# A nanobody against a Planctomycetota carbohydrate-binding domain-containing protein

Target sequence: MAKDSQLVDPTILFRFEVRLLRHELKWTSRGLTLPESCRLPSFGALSGGPIFADLRVAWAPEGIGFTVKVAGKRAMPWCRDTRLDESDGVHLWIDTRNSPNIHRATQHCHRFLWLPAGGGPQRERPVARLVPINRARGNPKPIGDKTLQIHAAPKHDGYELSGLIPASAMTGYDPIDQPRMGFFYAVADRELGYQSLTLSDAFPVAEDPSLWGEAALISP

Starting nanobody, numbered sequentially along the chain: QVQLVESGGSLVQPGGSLRLSCAASGRTFSIGAMGWFRQAPGKEREFVAAIDLRLGMINYADSAKGRFTLSRDNTKNTVYLQMNSLKPDDTAVYYCAAARNTKGLYKPESYDYWGQGTQVTVSS

The predicted pose of the binder on its target:
Amino acid sequence: MAKDSQLVDPTILFRFEVRLLRHELKWTSRGLTLPESCRLPSFGALSGGPIFADLRVAWAPEGIGFTVKVAGKRAMPWCRDTRLDESDGVHLWIDTRNSPNIHRATQHCHRFLWLPAGGGPQRERPVARLVPINRARGNPKPIGDKTLQIHAAPKHDGYELSGLIPASAMTGYDPIDQPRMGFFYAVADRELGYQSLTLSDAFPVAEDPSLWGEAALISP
Amino acid sequence: QVQLVESGGSLVQPGGSLRLSCAASGRTFSIGAMGWFRQAPGKEREFVAAIDLRLGMINYADSAKGRFTLSRDNTKNTVYLQMNSLKPDDTAVYYCAAARNTKGLYKPESYDYWGQGTQVTVSS
Repeated sequence: MAKDSQLVDPTILFRFEVRLLRHELKWTSRGLTLPESCRLPSFGALSGGPIFADLRVAWAPEGIGFTVKVAGKRAMPWCRDTRLDESDGVHLWIDTRNSPNIHRATQHCHRFLWLPAGGGPQRERPVARLVPINRARGNPKPIGDKTLQIHAAPKHDGYELSGLIPASAMTGYDPIDQPRMGFFYAVADRELGYQSLTLSDAFPVAEDPSLWGEAALISP
Repeated sequence: QVQLVESGGSLVQPGGSLRLSCAASGRTFSIGAMGWFRQAPGKEREFVAAIDLRLGMINYADSAKGRFTLSRDNTKNTVYLQMNSLKPDDTAVYYCAAARNTKGLYKPESYDYWGQGTQVTVSS
């Protein structure tokens, strides 16, 4: 904590903060709708990372919801439910304890993957999964196959995707008493690249929660 | 200005294994991704595997998944391609490539730097 404060160096690592607004998570047969005020930034663009996705995330006592609109594609998304880490889609990392000093994931650290396609015999169905974090010290409680909700809609130049993480899918989710979480996102696309929350410089951000950002759960 | 040097290509029997190495030198801090491609005689250059160095995400061609493993040296600018269960169809010149950004890594035209290639021959 007591570092040389005369260093004016943005590469001195500090946690980026995003605001997740409280919003009703009304899930219908067409998924979820979130207002523009829930849109998240991409600080990865400062190092030349692309911006092709409008990602919106909101919280409620019952869980966390997101929407994404991906545009600028010429090809269909490349998605395989047997190759989740390689597929086009959304990755969300959540630490319900907001532990900035841990370098290996604990039972409170979650990785959710969301694919607009890749499930089923013709790879036509969207896929949502809670997946292990490599080198984790512990893992969250497992969840059932239908616990996460997902809806995908193809578009002429991309896709729209929405997802719902119920509170029961997140070990230690307590947004009223603990309104700050470790948080990171990436939107992966073989054609368009990776859009992500923060700059990553060959650090293992997917495995090391100390490299994630922080989400403040805000009630407007 | 990045230079890539491959090594490890040789003649092997079907079912055998090889480990290819690619060492990057020069302005390596500008590299956001590294990958392997291969080219058999009379065919176009084909994607094998790539790693996004910023996020650590690895992608494989369908023909490589399960048999080939891409890894990196944490302390050096070197990537490795471990190739197991080799088949005659794997015979090709294998090229290491590097890109400044991570867009379209399965396409050869997305890569800014290329090695000279190393020959892998799997005799039947």

Every structure and every gain, loss or lack of change described here is computed rather than measured.

## The CDR2 and CDR3 loops

What happens when the nanobody's CDR2 takes the substitution Leu55Ser?

Predicted affinity falls, so the starting design remains the baseline. Leu55 rests against target Phe184 and Tyr194, two aromatic strand residues, whereas the serine candidate cannot be placed reliably. A small polar side chain probably cannot cover this hydrophobic surface.

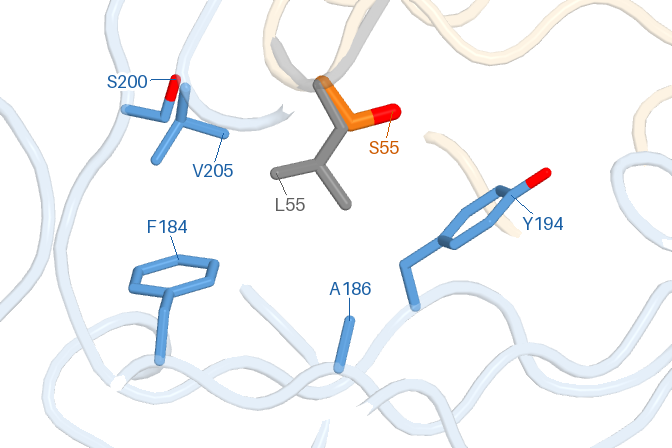
Leu55Ser overlaid on the earlier pose, with the old side chain gray, the new one orange and target residues, including Phe184 and Tyr194, blue. Each close-up shows one of several predicted models, with close polar atoms joined by dashes; the text counts only contacts that most of the models share.

How does Leu105Arg, in CDR3, compare?

Predicted affinity is about the same, and the baseline stands. Leucine only grazes target Arg190, while arginine lies against target Tyr194 and hydrogen-bonds to it. Binder Asn59 meanwhile loses contact with target Glu86, which may cancel the gain.

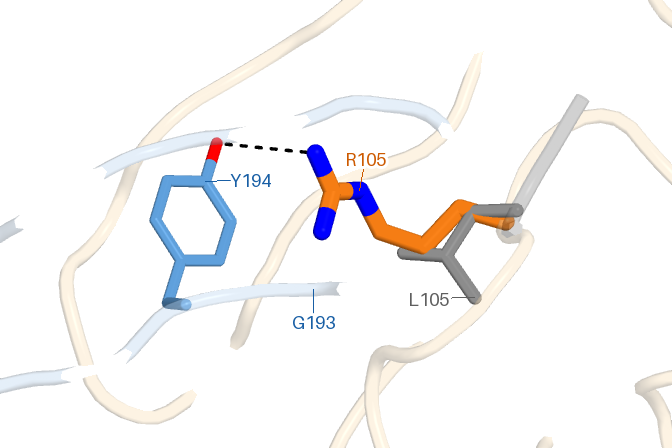
Leu105Arg beside target Gly193 and Tyr194.

What does Asp52Glu do in CDR2?

Predicted affinity rises sharply, and this candidate becomes the baseline. Both acids touch target Tyr194. Glutamate offers the same charge with one more methylene of reach, but the contacts do not explain so large a gain.

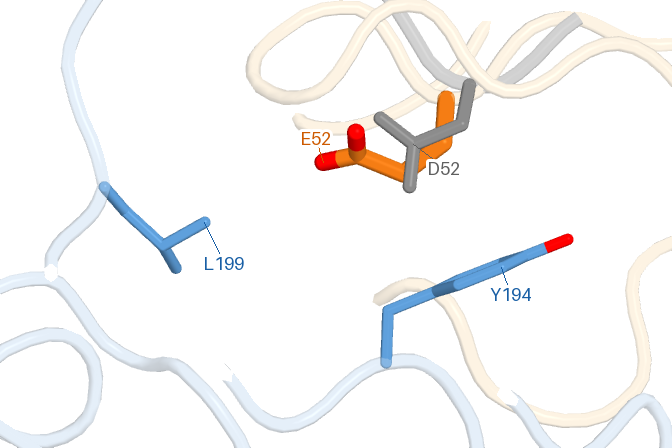
Asp52Glu with target Tyr194 and Leu199.

What follows from Met57Leu + Tyr106Phe, one in each loop?

The candidate is predicted to bind far more weakly and is dropped. Leu57 keeps methionine's contacts with target His91 and Tyr194 and adds Asp85, while either ring at 106 meets target Arg190. Nearby, binder Arg54 trades its hydrogen bond to target Ser47 for bonds to Ser200 and Val205, and binder Leu55 leaves target Phe184 and Ser196. This disturbance of CDR2 may be the cost, though neither substitution can be blamed alone.

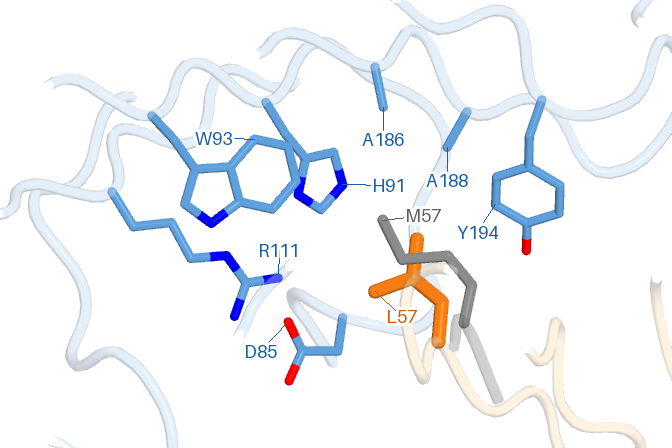
Met57Leu among target Asp85, His91, Trp93 and Tyr194.

How does CDR2 respond to Leu53Val + Arg54Met?

Predicted affinity decreases, leaving the baseline unchanged. The pose shifts, and position 53, previously without a stable partner, meets target Ala202 and Pro204. Met54 gives up arginine's hydrogen bond to the target Ser47 backbone and forms backbone bonds with target Asp201, Val205 and Ala206. Binder Leu55 moves from target Phe184, Ser196 and Leu199 to His91, Trp93 and Ala186. The new contacts apparently do not repay those lost.

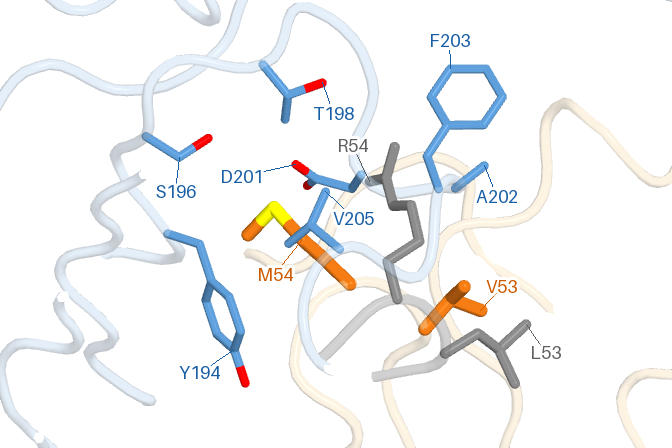
Leu53Val + Arg54Met near target Tyr194, Asp201, Ala202 and Val205, with the old binder overlaid on the new pose.

## CDR3 and the surface around target Arg190 and Tyr194

What is the effect of Thr102Ser + Leu105Tyr, both in CDR3?

The pair is predicted to strengthen binding and joins Glu52 in the baseline. Thr102 hydrogen-bonds to the backbone of target Tyr194, whereas Ser102 simply sits against that residue. Tyr105 lies against target Arg190, which leucine hardly reaches. An aromatic ring suits arginine's flat, charged group, but this candidate cannot separate the two contributions.

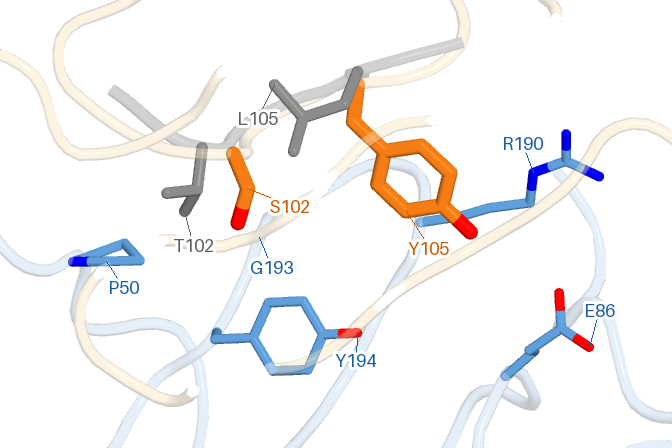
Thr102Ser + Leu105Tyr with target Glu86, Arg190 and Tyr194.

Where does Gly104Asn, in the same loop, leave the design?

Predicted affinity holds roughly steady, so glycine stays. Both residues make a backbone hydrogen bond with target Arg190, an interaction that needs no side chain. Asparagine also touches target Glu191, to no evident benefit.

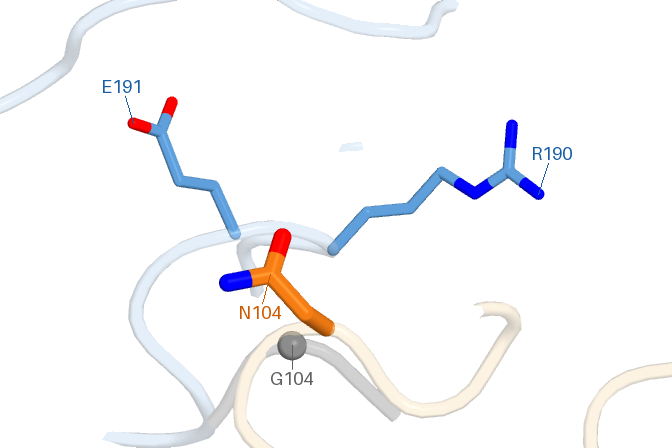
Gly104Asn beside target Arg190 and Glu191.

What comes of Leu55Ser + Tyr105Leu, spanning CDR2 and CDR3?

Predicted affinity falls steeply, and neither is kept. In the baseline, Leu55 nestles among target Phe184, Tyr194, Ser196, Leu199 and Val205, and Tyr105 meets target Arg190. With both replaced, no dependable pose emerges. This agrees with the result for Leu55Ser alone, although the share owed to position 105 is unknown.

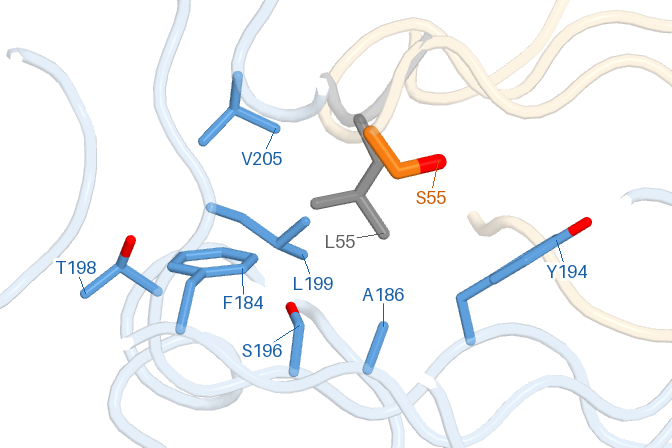
Leu55Ser overlaid on the earlier pose, amid target Phe184, Tyr194, Ser196, Leu199 and Val205.

What if CDR3 takes Ser102Thr by itself?

This reversal is predicted to weaken binding, so Ser102 stays. Serine therefore contributes in its own right, at least alongside Tyr105. Both residues contact target Tyr194 here; threonine's extra methyl group may fit less comfortably, but the contacts reveal no cause.

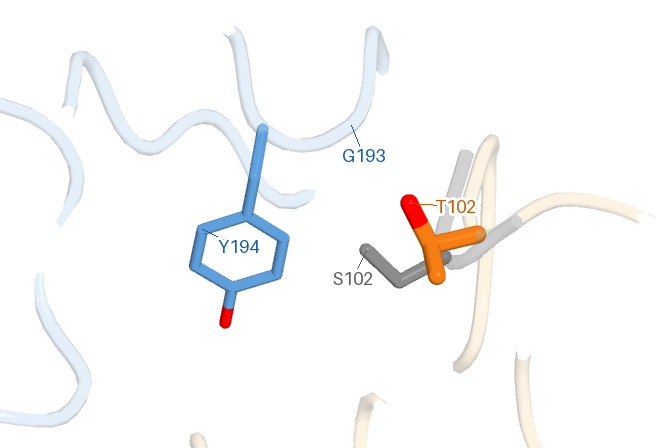
Ser102Thr next to target Gly193 and Tyr194.

How does Tyr105Asp fare in CDR3?

Predicted affinity decreases greatly, and tyrosine is retained. The ring that lies against target Arg190 is gone, and the candidate has no trustworthy placement. An acid might seem a natural partner for arginine, but this site appears to prefer a broad packing surface to a short, charged group that is costly to take out of water.

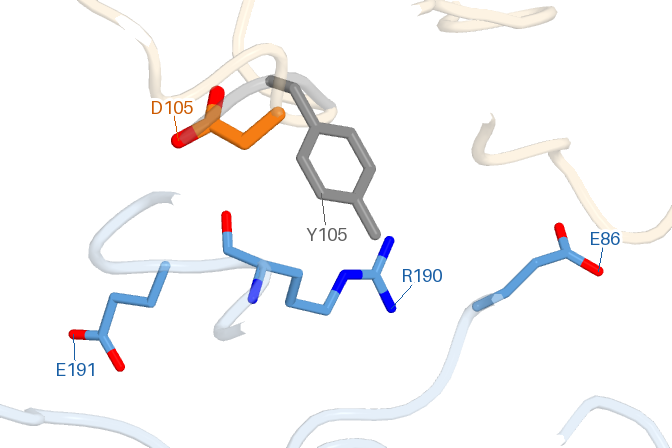
Tyr105Asp overlaid on the earlier pose, with target Glu86, Arg190 and Glu191.

## CDR2, the target's strands and their surroundings

What does Met57Phe do in CDR2?

The candidate is predicted to bind more tightly and becomes the baseline. Methionine touches target Trp93 and Tyr194, while phenylalanine touches His91, Ala186 and Tyr194. Its rigid ring plausibly fits this largely aromatic strand surface better than a flexible chain does.

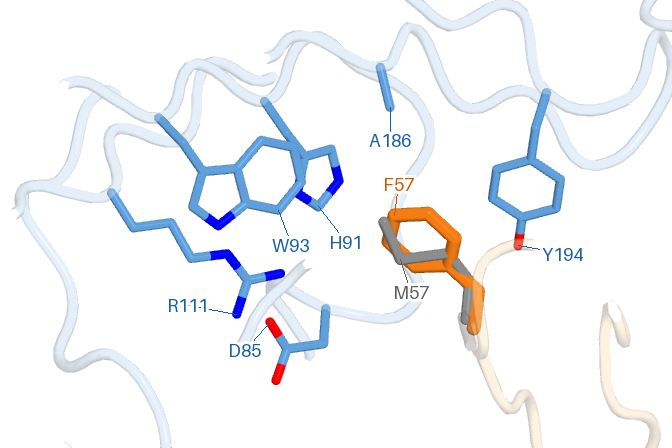
Met57Phe among target His91, Trp93, Ala186 and Tyr194.

How does the CDR2 pair Arg54Gly + Asn59Thr compare?

Predicted affinity falls a long way, so the baseline holds. Glycine loses arginine's hydrogen bond to target Ser47 and most of its contact with Leu199 and Ser200. Thr59 still touches target Glu86 but lacks asparagine's hydrogen bond to Tyr194. Binder Leu55 also loses target Leu199, and binder Phe57 exchanges target Ala186 for Trp93. Either missing hydrogen bond, or the altered packing, could contribute.

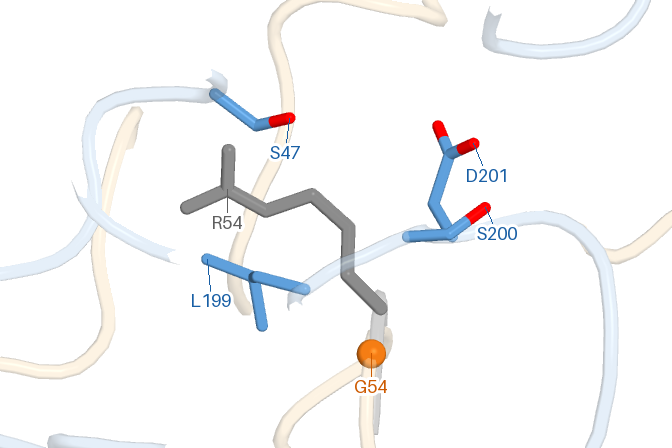
Arg54Gly with target Ser47, Leu199 and Ser200.

What about Arg54Pro on its own?

It is predicted to weaken binding severely and is discarded. Arginine bonds to the target Ser47 backbone and lies along Leu199 and Ser200; with proline, the complex has no convincing arrangement. Proline cannot donate that hydrogen bond and also restricts the backbone, so both lost contacts and loop shape may matter.

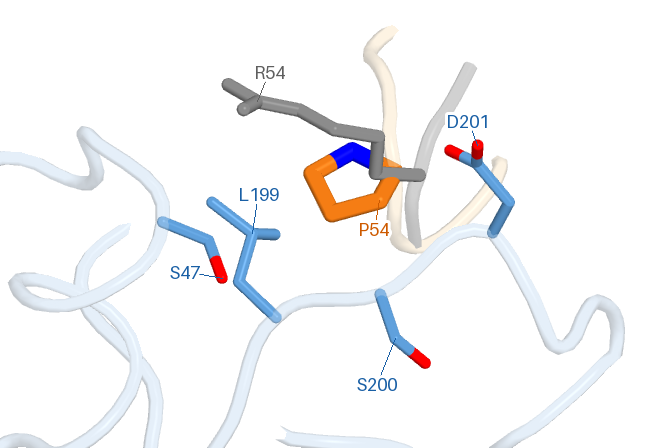
Arg54Pro overlaid on the earlier pose, near target Ser47, Leu199 and Ser200.

What results from Phe57Val + Lys103Ser, in CDR2 and CDR3?

Predicted affinity decreases sharply, and the baseline is kept. Phe57 covers target His91, Ala186 and Tyr194, and Lys103 leans on target Leu192. The candidate adopts a different pose, with Val57 on target Pro166 and Ser103 against target Ala167 and Tyr173, hydrogen-bonding to nearby backbone. Shortening both side chains may remove too much packing to hold the original site.

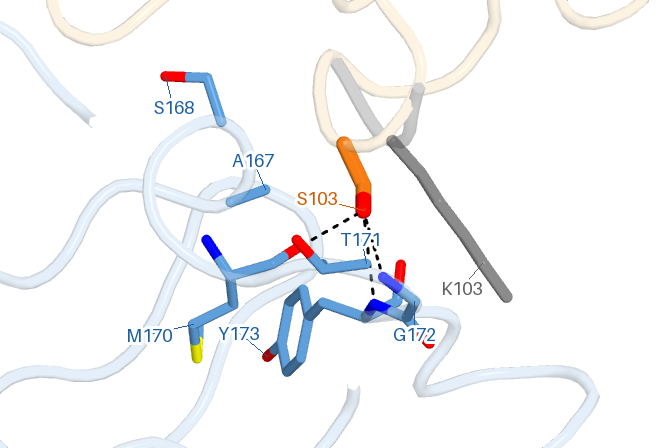
Lys103Ser near target Ala167, Met170, Gly172 and Tyr173, with the old binder overlaid on the new pose.

What happens with Glu52Asp in CDR2?

Predicted affinity is essentially unchanged, and Glu52 stays. Again, both acids touch target Tyr194. Glutamate's large earlier advantage thus seems to depend on the surrounding sequence, in a way the contacts do not explain.

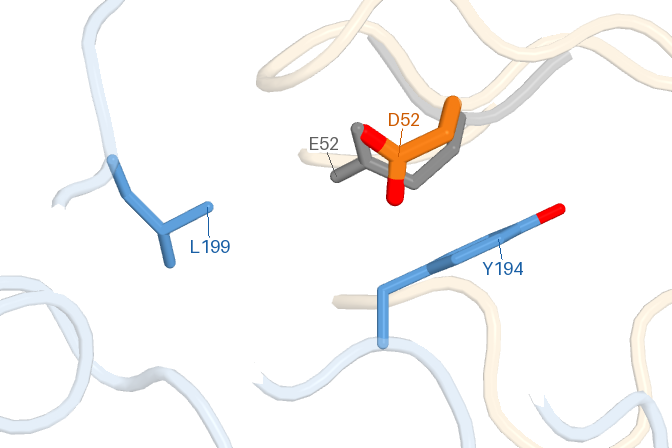
Glu52Asp with target Tyr194 and Leu199.

## The whole interface

The best design carries Asp52Glu + Met57Phe + Thr102Ser + Leu105Tyr. It has a confidently modelled interface and is predicted to bind far more tightly than the starting nanobody.

Final sequence: QVQLVESGGSLVQPGGSLRLSCAASGRTFSIGAMGWFRQAPGKEREFVAAIELRLGFINYADSAKGRFTLSRDNTKNTVYLQMNSLKPDDTAVYYCAAARNSKGYYKPESYDYWGQGTQVTVSS

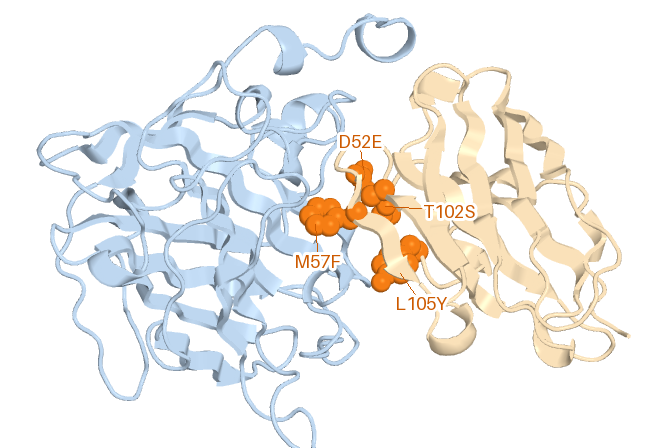
The final complex, with the target pale blue, the binder pale orange and side chains that differ from the start as orange spheres.

The predictions favor a binder that surrounds target Tyr194 and covers the neighboring strands. In CDR2, that means hydrophobic leucine at 55, aromatic phenylalanine at 57 and arginine at 54 reaching the target Ser47 backbone. Glutamate suits position 52, although aspartate does about as well in the final setting. In CDR3, they favor small serine at 102 and tyrosine at 105 against target Arg190, while 104 bonds through its backbone and accepts glycine or asparagine.

Binder Asn59, Lys103 and Tyr106 are reasonable to keep, though each is changed only as part of a pair. Framework Tyr60, Asp62 and Lys65 supply backbone hydrogen bonds or salt bridges to target Arg83 and Glu86, and remain untested. The predictions disfavor serine at 55, proline at 54, aspartate at 105, and combinations that shrink contacting side chains or pull Leu55 off its hydrophobic patch, even when new contacts appear elsewhere.